Side-chain edits in a minibinder against a MmcQ/YjbR family protein

The target was a MmcQ/YjbR family DNA-binding protein from Lactobacillaceae.

Target sequence: MKIKDQVLEYIKTEYGEEITFPFKKFPEDGVFRHSDHGKWFALIMTISADKIGLDSNEKLDILDVKVDPEILGSLRKDEGFYPGYHMNKDYWITIVLDSTVSLDKITPLIDMSFELTK

Starting minibinder sequence: SQEEGQEEELLFVFQHVVTDPSKLLDAIRAVIEYGIQLGMSPEQIARVTARLVQQYLEEQAAAAQ

The two are predicted to dock like this:
Amino acid sequence: MKIKDQVLEYIKTEYGEEITFPFKKFPEDGVFRHSDHGKWFALIMTISADKIGLDSNEKLDILDVKVDPEILGSLRKDEGFYPGYHMNKDYWITIVLDSTVSLDKITPLIDMSFELTK
Amino acid sequence: SQEEGQEEELLFVFQHVVTDPSKLLDAIRAVIEYGIQLGMSPEQIARVTARLVQQYLEEQAAAAQ
Repeated sequence: MKIKDQVLEYIKTEYGEEITFPFKKFPEDGVFRHSDHGKWFALIMTISADKIGLDSNEKLDILDVKVDPEILGSLRKDEGFYPGYHMNKDYWITIVLDSTVSLDKITPLIDMSFELTK
Repeated sequence: SQEEGQEEELLFVFQHVVTDPSKLLDAIRAVIEYGIQLGMSPEQIARVTARLVQQYLEEQAAAAQ
């Protein structure tokens, strides 16, 4: 099972939320919203690797989550973490979903995003 | 806040459309259209759009140095 599928399953199991695709013009851009008020807490997209500064046109699955701004600097030093793609980079971080970052490291960050956006 | 969440959605739309300087007007149009769909007031849409454009132009100026 790919790491992307495990993330989708985690969010469904833990929070009861499913990915939605709210943009006709951007049909591959998926979002997770709080059911009670609609604010985004995670995004999953497929992008070309050069969009996050990599020297490749390879397609990547990515996860955007909101995090404590105090930990952003340290997270960005780790492999597989990048400034939040298409989101406010002072609060959002991008995680490449290619198994470079383990699920055990990803799920606490999803939890943090859920809490910060509630 | 609801306003904070709406601004995040407008940023996403803007960034997705403005892939190069020639798309700036398209991005502005897309943000305005989406802000209307979200039920934002004209003043809120104008304020957020202006901020997004200003930030973009500042980033373009910095990249040219």

All structures and outcomes described here were predicted by computation and judged at the binding interface, not measured.

The first round made the edit H16R in the binder's first helix, and computed binding went up sharply. The histidine had rested against target F26 and H86 and formed a hydrogen bond with target D29. Arginine kept the packing and replaced the hydrogen bond with a salt bridge. The gain probably arose because its long side chain could lie along the rings while presenting a full positive charge to the aspartate. This variant became the parent, the design on which further edits were made.

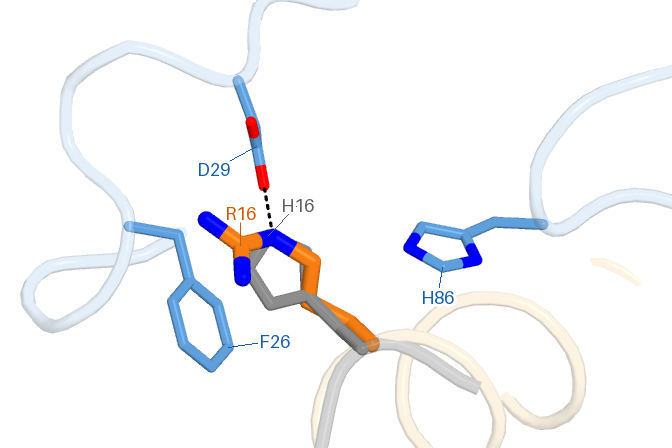
H16R beside target F26, D29 and H86, with the old side chain in gray, the new one in orange and target residues in blue. These views use one predicted model apiece and draw its polar contacts as dashes; the discussion ignores those that don't recur across predictions.

Round two combined E8L/V17W, both in the first helix, and gave a much poorer predicted binder. E8 had formed a salt bridge with target K66 and had both hydrogen-bonded to and packed against target W92. Leucine kept only nonpolar contact, with W92 and M87. Tryptophan at position 17 extended the valine's contact with target F26 to F23 and K25, but binder L11 lost target M87 and binder F12 lost target D29. The added bulk may have shifted the helix, although neither edit could be blamed alone.

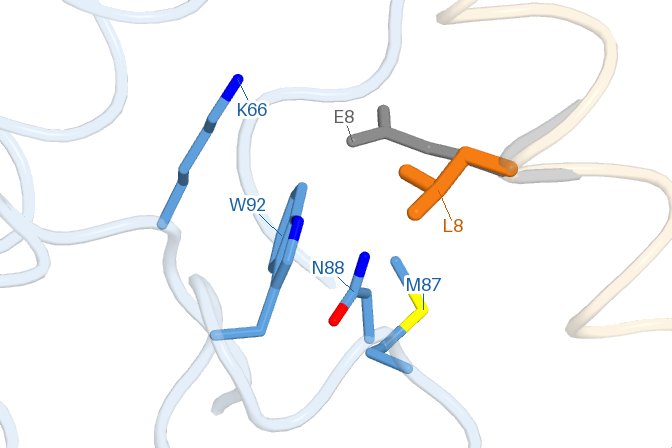
E8L with target K66, M87, N88 and W92.

In round three, E8D ranked better than the parent. Aspartate, one carbon shorter than glutamate, gave up the salt bridge to target K66 and the hydrogen bond to target W92, and instead lay against M87 and W92. The contacts do not readily explain why losing these polar bonds helped, though the shorter acid may have fitted the site more easily. The edit was carried forward alongside H16R.

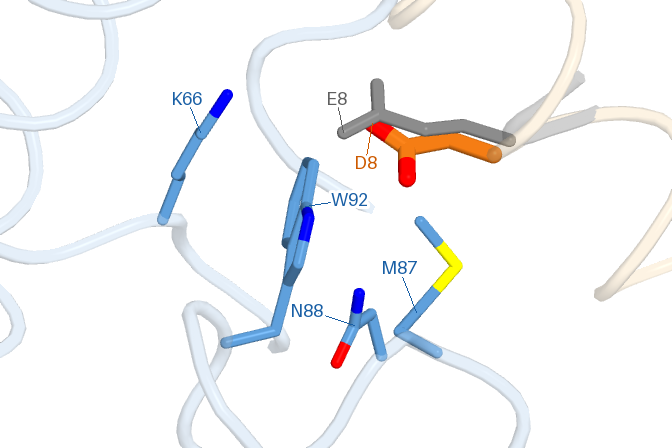
E8D with target K66, M87, N88 and W92.

Round four tested D8E/Q15F, which was far inferior by the score. The restored glutamate recovered its bonds to target K66 and W92. At binder position 15, however, glutamine had packed against target H86 and hydrogen-bonded to it, whereas phenylalanine only grazed it. Binder L11 also lost contact with target N88. Since the drop was larger than the earlier difference between the two acids, the loss of the glutamine probably contributed, but Q15F was not tested alone.

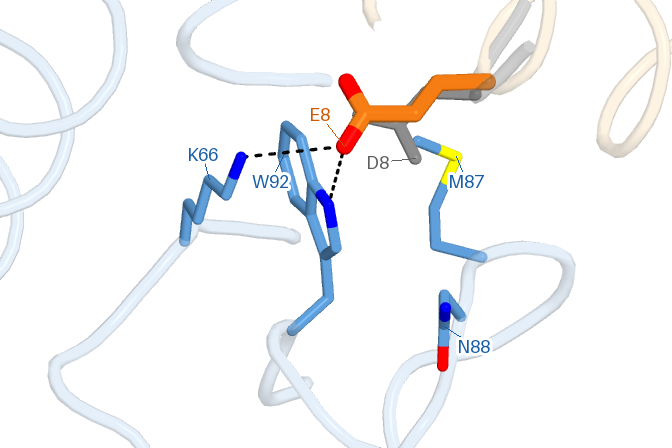
D8E with target K66, M87, N88 and W92.

With V17D in round five, computed binding fell steeply. Valine had covered target F26, while aspartate made no lasting contact with the target. Binder Q2 also lost its hydrogen bond to the backbone of target H37, and binder Y34 lost target F23 and R33. New contacts from binder E4 to target K66 and from binder R51 to target N88 did not compensate. A carboxylate is a poor partner for a phenyl ring, and the scattered changes suggested that the binder had settled differently without this small hydrophobic support.

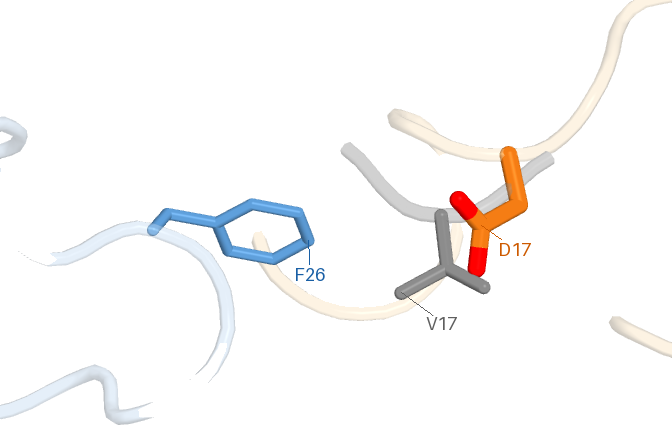
V17D with target F26.

The variant of round six, D8V/E9W, was expected to be a much weaker binder. In the parent, D8 had lain against target M87 and W92, and its neighbor E9 had packed on target W40 and formed a salt bridge with target R33. The variant could not be placed on the target with confidence, so no new contacts could be assigned. It had lost two acids and gained both a bulky ring and a β-branched residue, which is less favorable in a helix. Any of these changes might have been responsible.

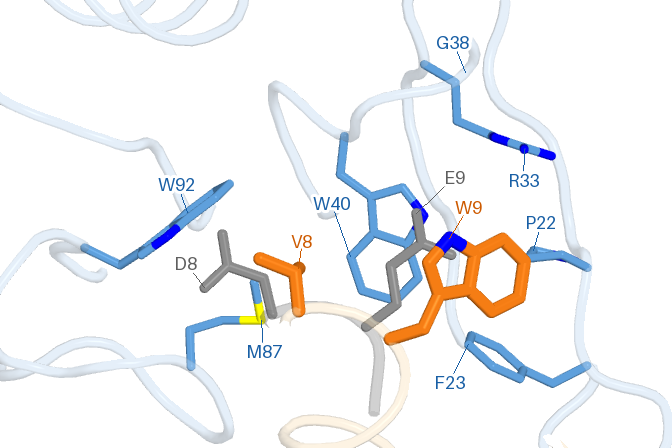
D8V/E9W with target P22, F23, R33, G38, W40, M87 and W92.

Round seven introduced L11R/F12A, and the design ranked far worse. Arginine at position 11 preserved the leucine's contacts with target M87 and N88. F12, by contrast, had filled a largely hydrophobic pocket formed by target F23, D29, W40, L43, M45, H86 and M87, of which alanine reached only W40. Binder Q2, V17 and Y34 also lost contacts, despite new ones from binder E9 and Y34 to target W40. The emptied pocket was the likeliest cause, although a cost from the arginine could not be excluded.

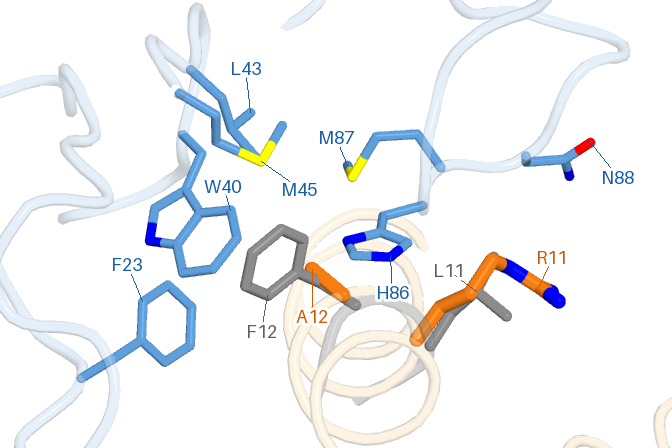
L11R/F12A with target F23, W40, L43, M45, H86, M87 and N88.

R16Y, in round eight, produced a much poorer predicted binder. Tyrosine still lay against target F26 and H86 but could not form the salt bridge with target D29. Binder V17 also came away from target F26, and binder Y34 lost its hydrogen bond to target R33. Together with the first round, this suggested that packing was not sufficient at position 16 and that the charge pair mattered.

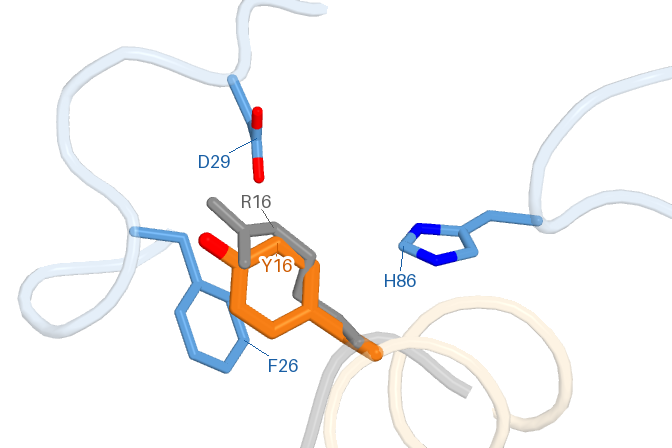
R16Y with target F26, D29 and H86.

Round nine paired E9I/R16L and was inferior to the parent by the score. Isoleucine stayed against target W40 but lost the salt bridge to target R33. Leucine lay against target F23 and F26, giving up H86 and the salt bridge to D29, and binder V17 and Y34 lost the same contacts as in the preceding round. Hydrophobic packing apparently did not repay the lost polar interactions, though the cost could not be divided between the edits.

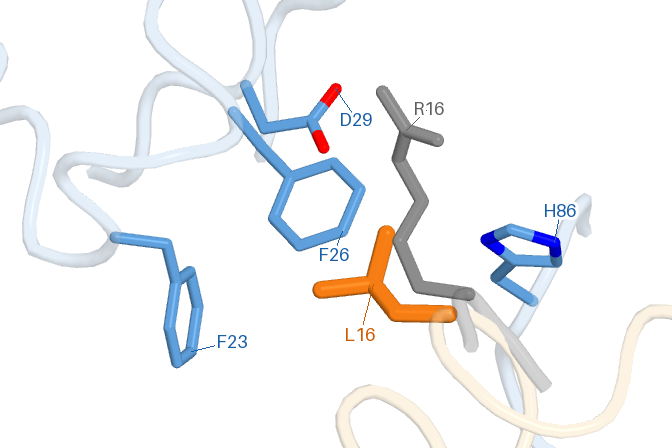
R16L with target F23, F26, D29 and H86.

In round ten, F12R sent computed binding far down. The phenylalanine had been enclosed by target F23, W40, L43, M45 and their neighbors, whereas the arginine variant had no reliable bound arrangement. Burying a charge among these side chains was probably too costly, even with target D29 at the pocket's edge. This single edit supported the view that position 12 anchored the interface.

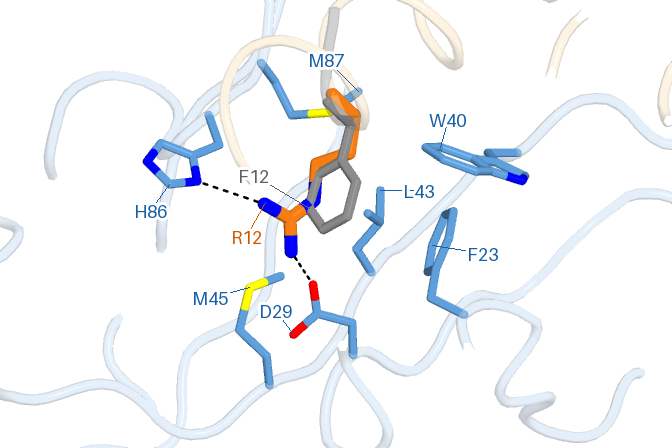
F12R with target F23, D29, W40, L43, M45, H86 and M87.

Round eleven made the edits D8Q/E9Y and ranked far below the parent. The prediction did not settle on a dependable complex, leaving nothing to compare with the contacts of D8 at target M87 and W92 or of E9 at target R33 and W40. As in round six, the acid at position 8 had been removed while an aromatic ring was placed at position 9, and the two effects could not be separated.

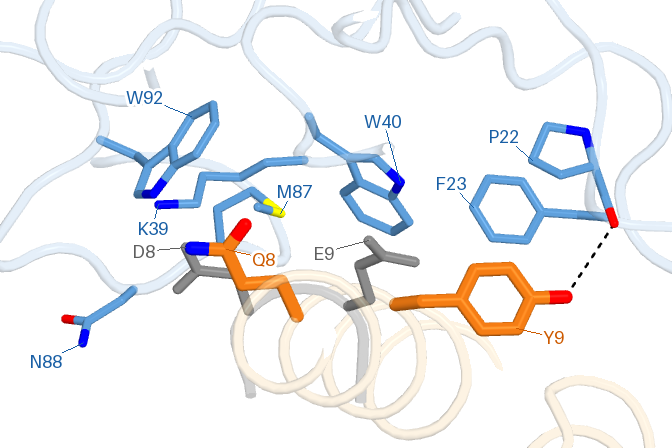
D8Q/E9Y with target P22, F23, K39, W40, M87, N88 and W92.

D8N alone, in round twelve, was expected to be a much weaker binder. Asparagine kept the contact with target M87 but lost that with W92. Because it is nearly the same size as aspartate, the result pointed to the negative charge, perhaps through attraction to target K66 even without a direct salt bridge. It also suggested that losing this acid could have accounted for much of the decline in rounds two, six and eleven.

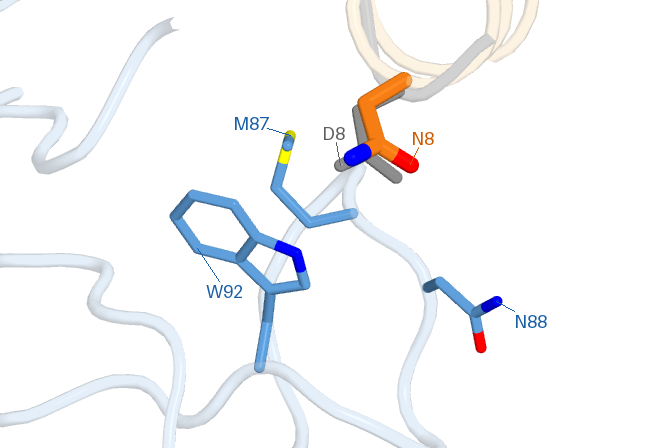
D8N with target M87, N88 and W92.

Round thirteen combined E9Q/Y34W and yielded a better predicted binder. Glutamine remained against target W40 and exchanged the salt bridge with target R33 for a hydrogen bond to the backbone of target G38. In the binder's second helix, tryptophan gave up the tyrosine's hydrogen bond to R33 but spread across target P22 as well as F23, while binder V13 lost its packing against F23. The backbone bond and the broader ring were both plausible sources of the gain, and neither was isolated. Both edits passed into the parent.

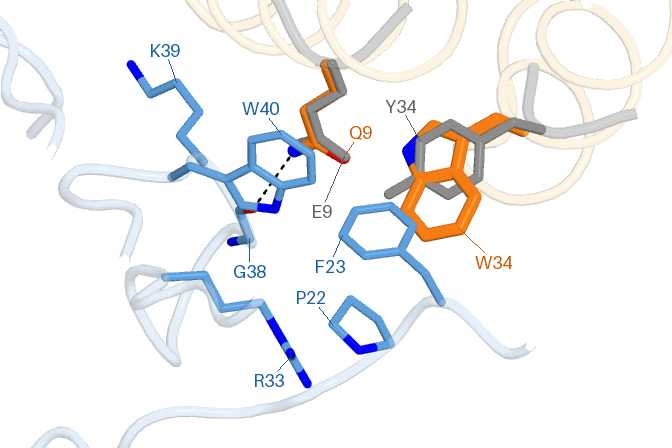
E9Q/Y34W with target P22, F23, R33, G38, K39 and W40.

In round fourteen, Q9M/R16F was far inferior by the score. Its position on the target was too uncertain for contacts to be read. Methionine lacked the amide with which Q9 had bonded to the backbone of target G38, and phenylalanine lacked the charge with which R16 had paired with target D29. The result agreed with the earlier replacements of R16, although the methionine may also have contributed.

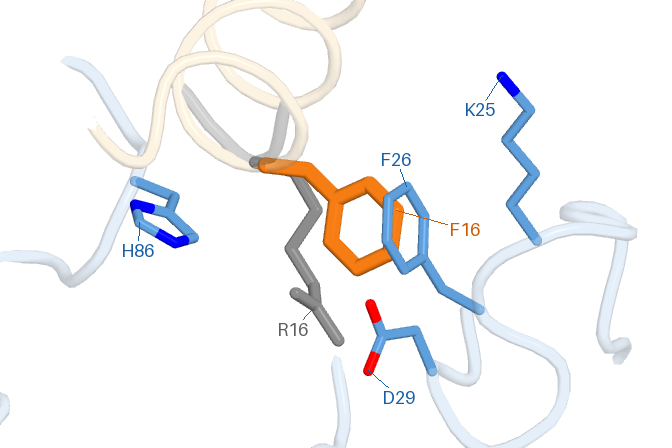
R16F, with the variant superimposed on the parent's pose, beside target K25, F26, D29 and H86.

With E4N in round fifteen, computed binding went down. The glutamate, near the start of the first helix, had only brushed target K66, and asparagine made no persistent contact. So small a change in contacts hardly explained the result, but a longer-range attraction between the acid and the lysine may have been lost.

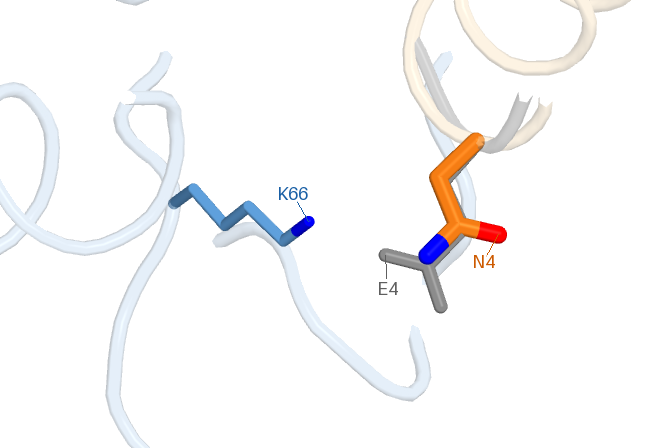
E4N with target K66.

Round sixteen tested W34F, which ranked worse than the parent. The smaller ring kept target F23 but no longer reached P22, and the return of binder V13 to F23 did not make up the difference. The broad indole therefore seemed better suited than a phenyl ring to this target loop, where proline offers a good surface for aromatic packing.

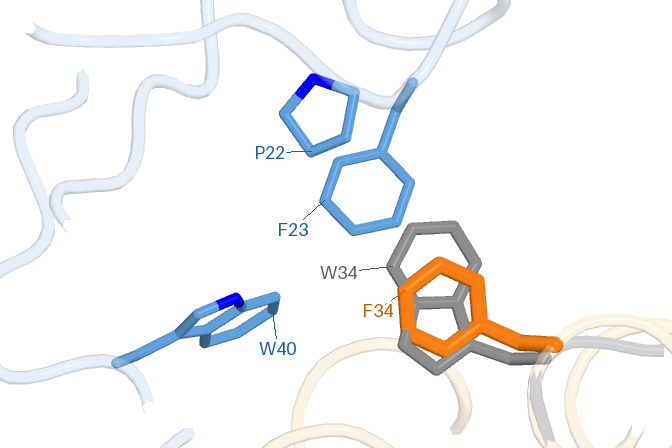
W34F with target P22, F23 and W40.

V13Y, in round seventeen, gave a poorer predicted binder. Valine had scarcely touched target F23, whereas tyrosine packed against both F23 and F26. The added contacts did not account for the decline. Possibly the ring crowded a surface already served by binder F12, R16 and V17.

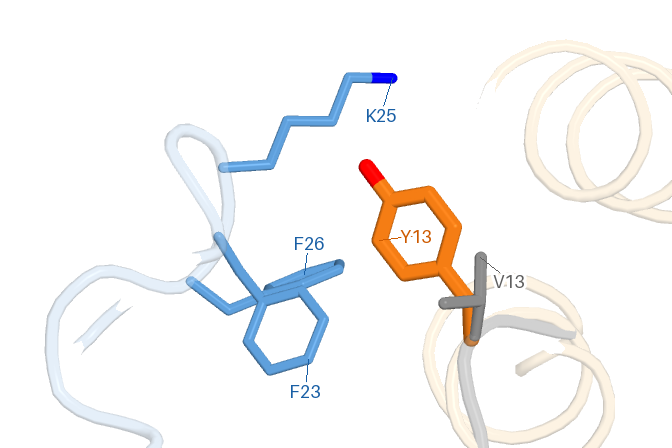
V13Y with target F23, K25 and F26.

In round eighteen, F12Y left computed binding essentially unchanged. Tyrosine retained the packing against target F23, W40, L43, M45, H86 and M87 and added a hydrogen bond to D29. That bond may only have offset the cost of taking the hydroxyl out of water. The parent, with phenylalanine, was retained.

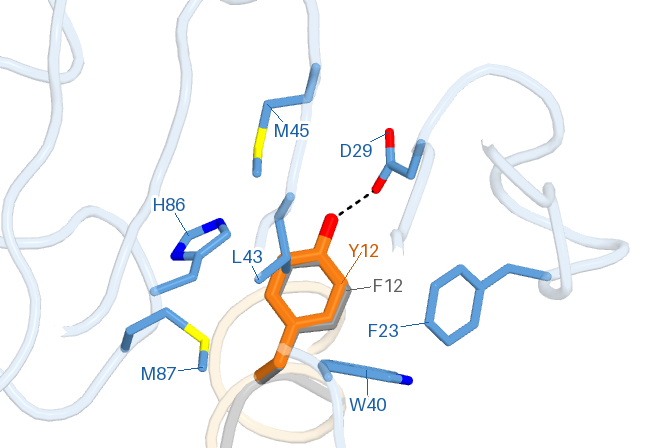
F12Y with target F23, D29, W40, L43, M45, H86 and M87.

The best design overall was that of round thirteen, carrying E8D/E9Q/H16R/Y34W. It ranked far better than the starting design, and its interface was predicted with confidence.

Final minibinder sequence: SQEEGQEDQLLFVFQRVVTDPSKLLDAIRAVIEWGIQLGMSPEQIARVTARLVQQYLEEQAAAAQ

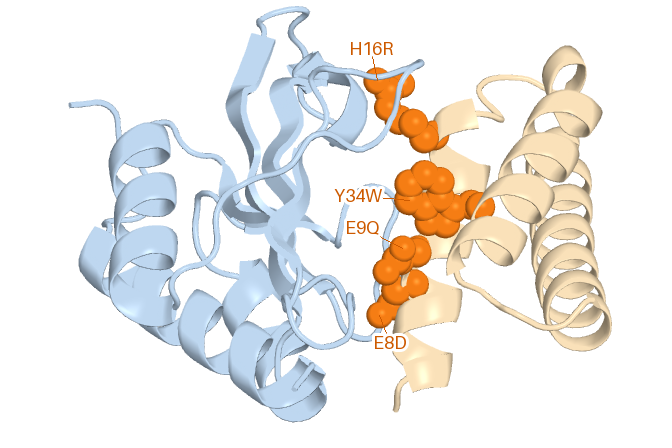
The final complex, with the target in pale blue, the binder in pale orange and the side chains that differ from the start as orange spheres.

Against this target, the predictions favored an interface carried by the binder's first helix and centered on phenylalanine or tyrosine at position 12, in the pocket around target F23, W40, L43 and M45. They favored arginine at 16 to pair with target D29, aspartate at 8 beside target M87 and W92, and a small hydrophobic residue at 17 against target F26. Glutamine at 9, bonded to the backbone of target G38, was favored in combination with tryptophan at 34 over target P22 and F23. Glutamate at 4 and valine at 13 were preferred to the alternatives tried, while the case for keeping L11 and Q15 rested only on paired edits. The predictions argued against emptying the central pocket or placing a charge in it, removing the charge at 4, 8 or 16, putting an acid at 17, and adding aromatic bulk along the first helix merely to gain contacts.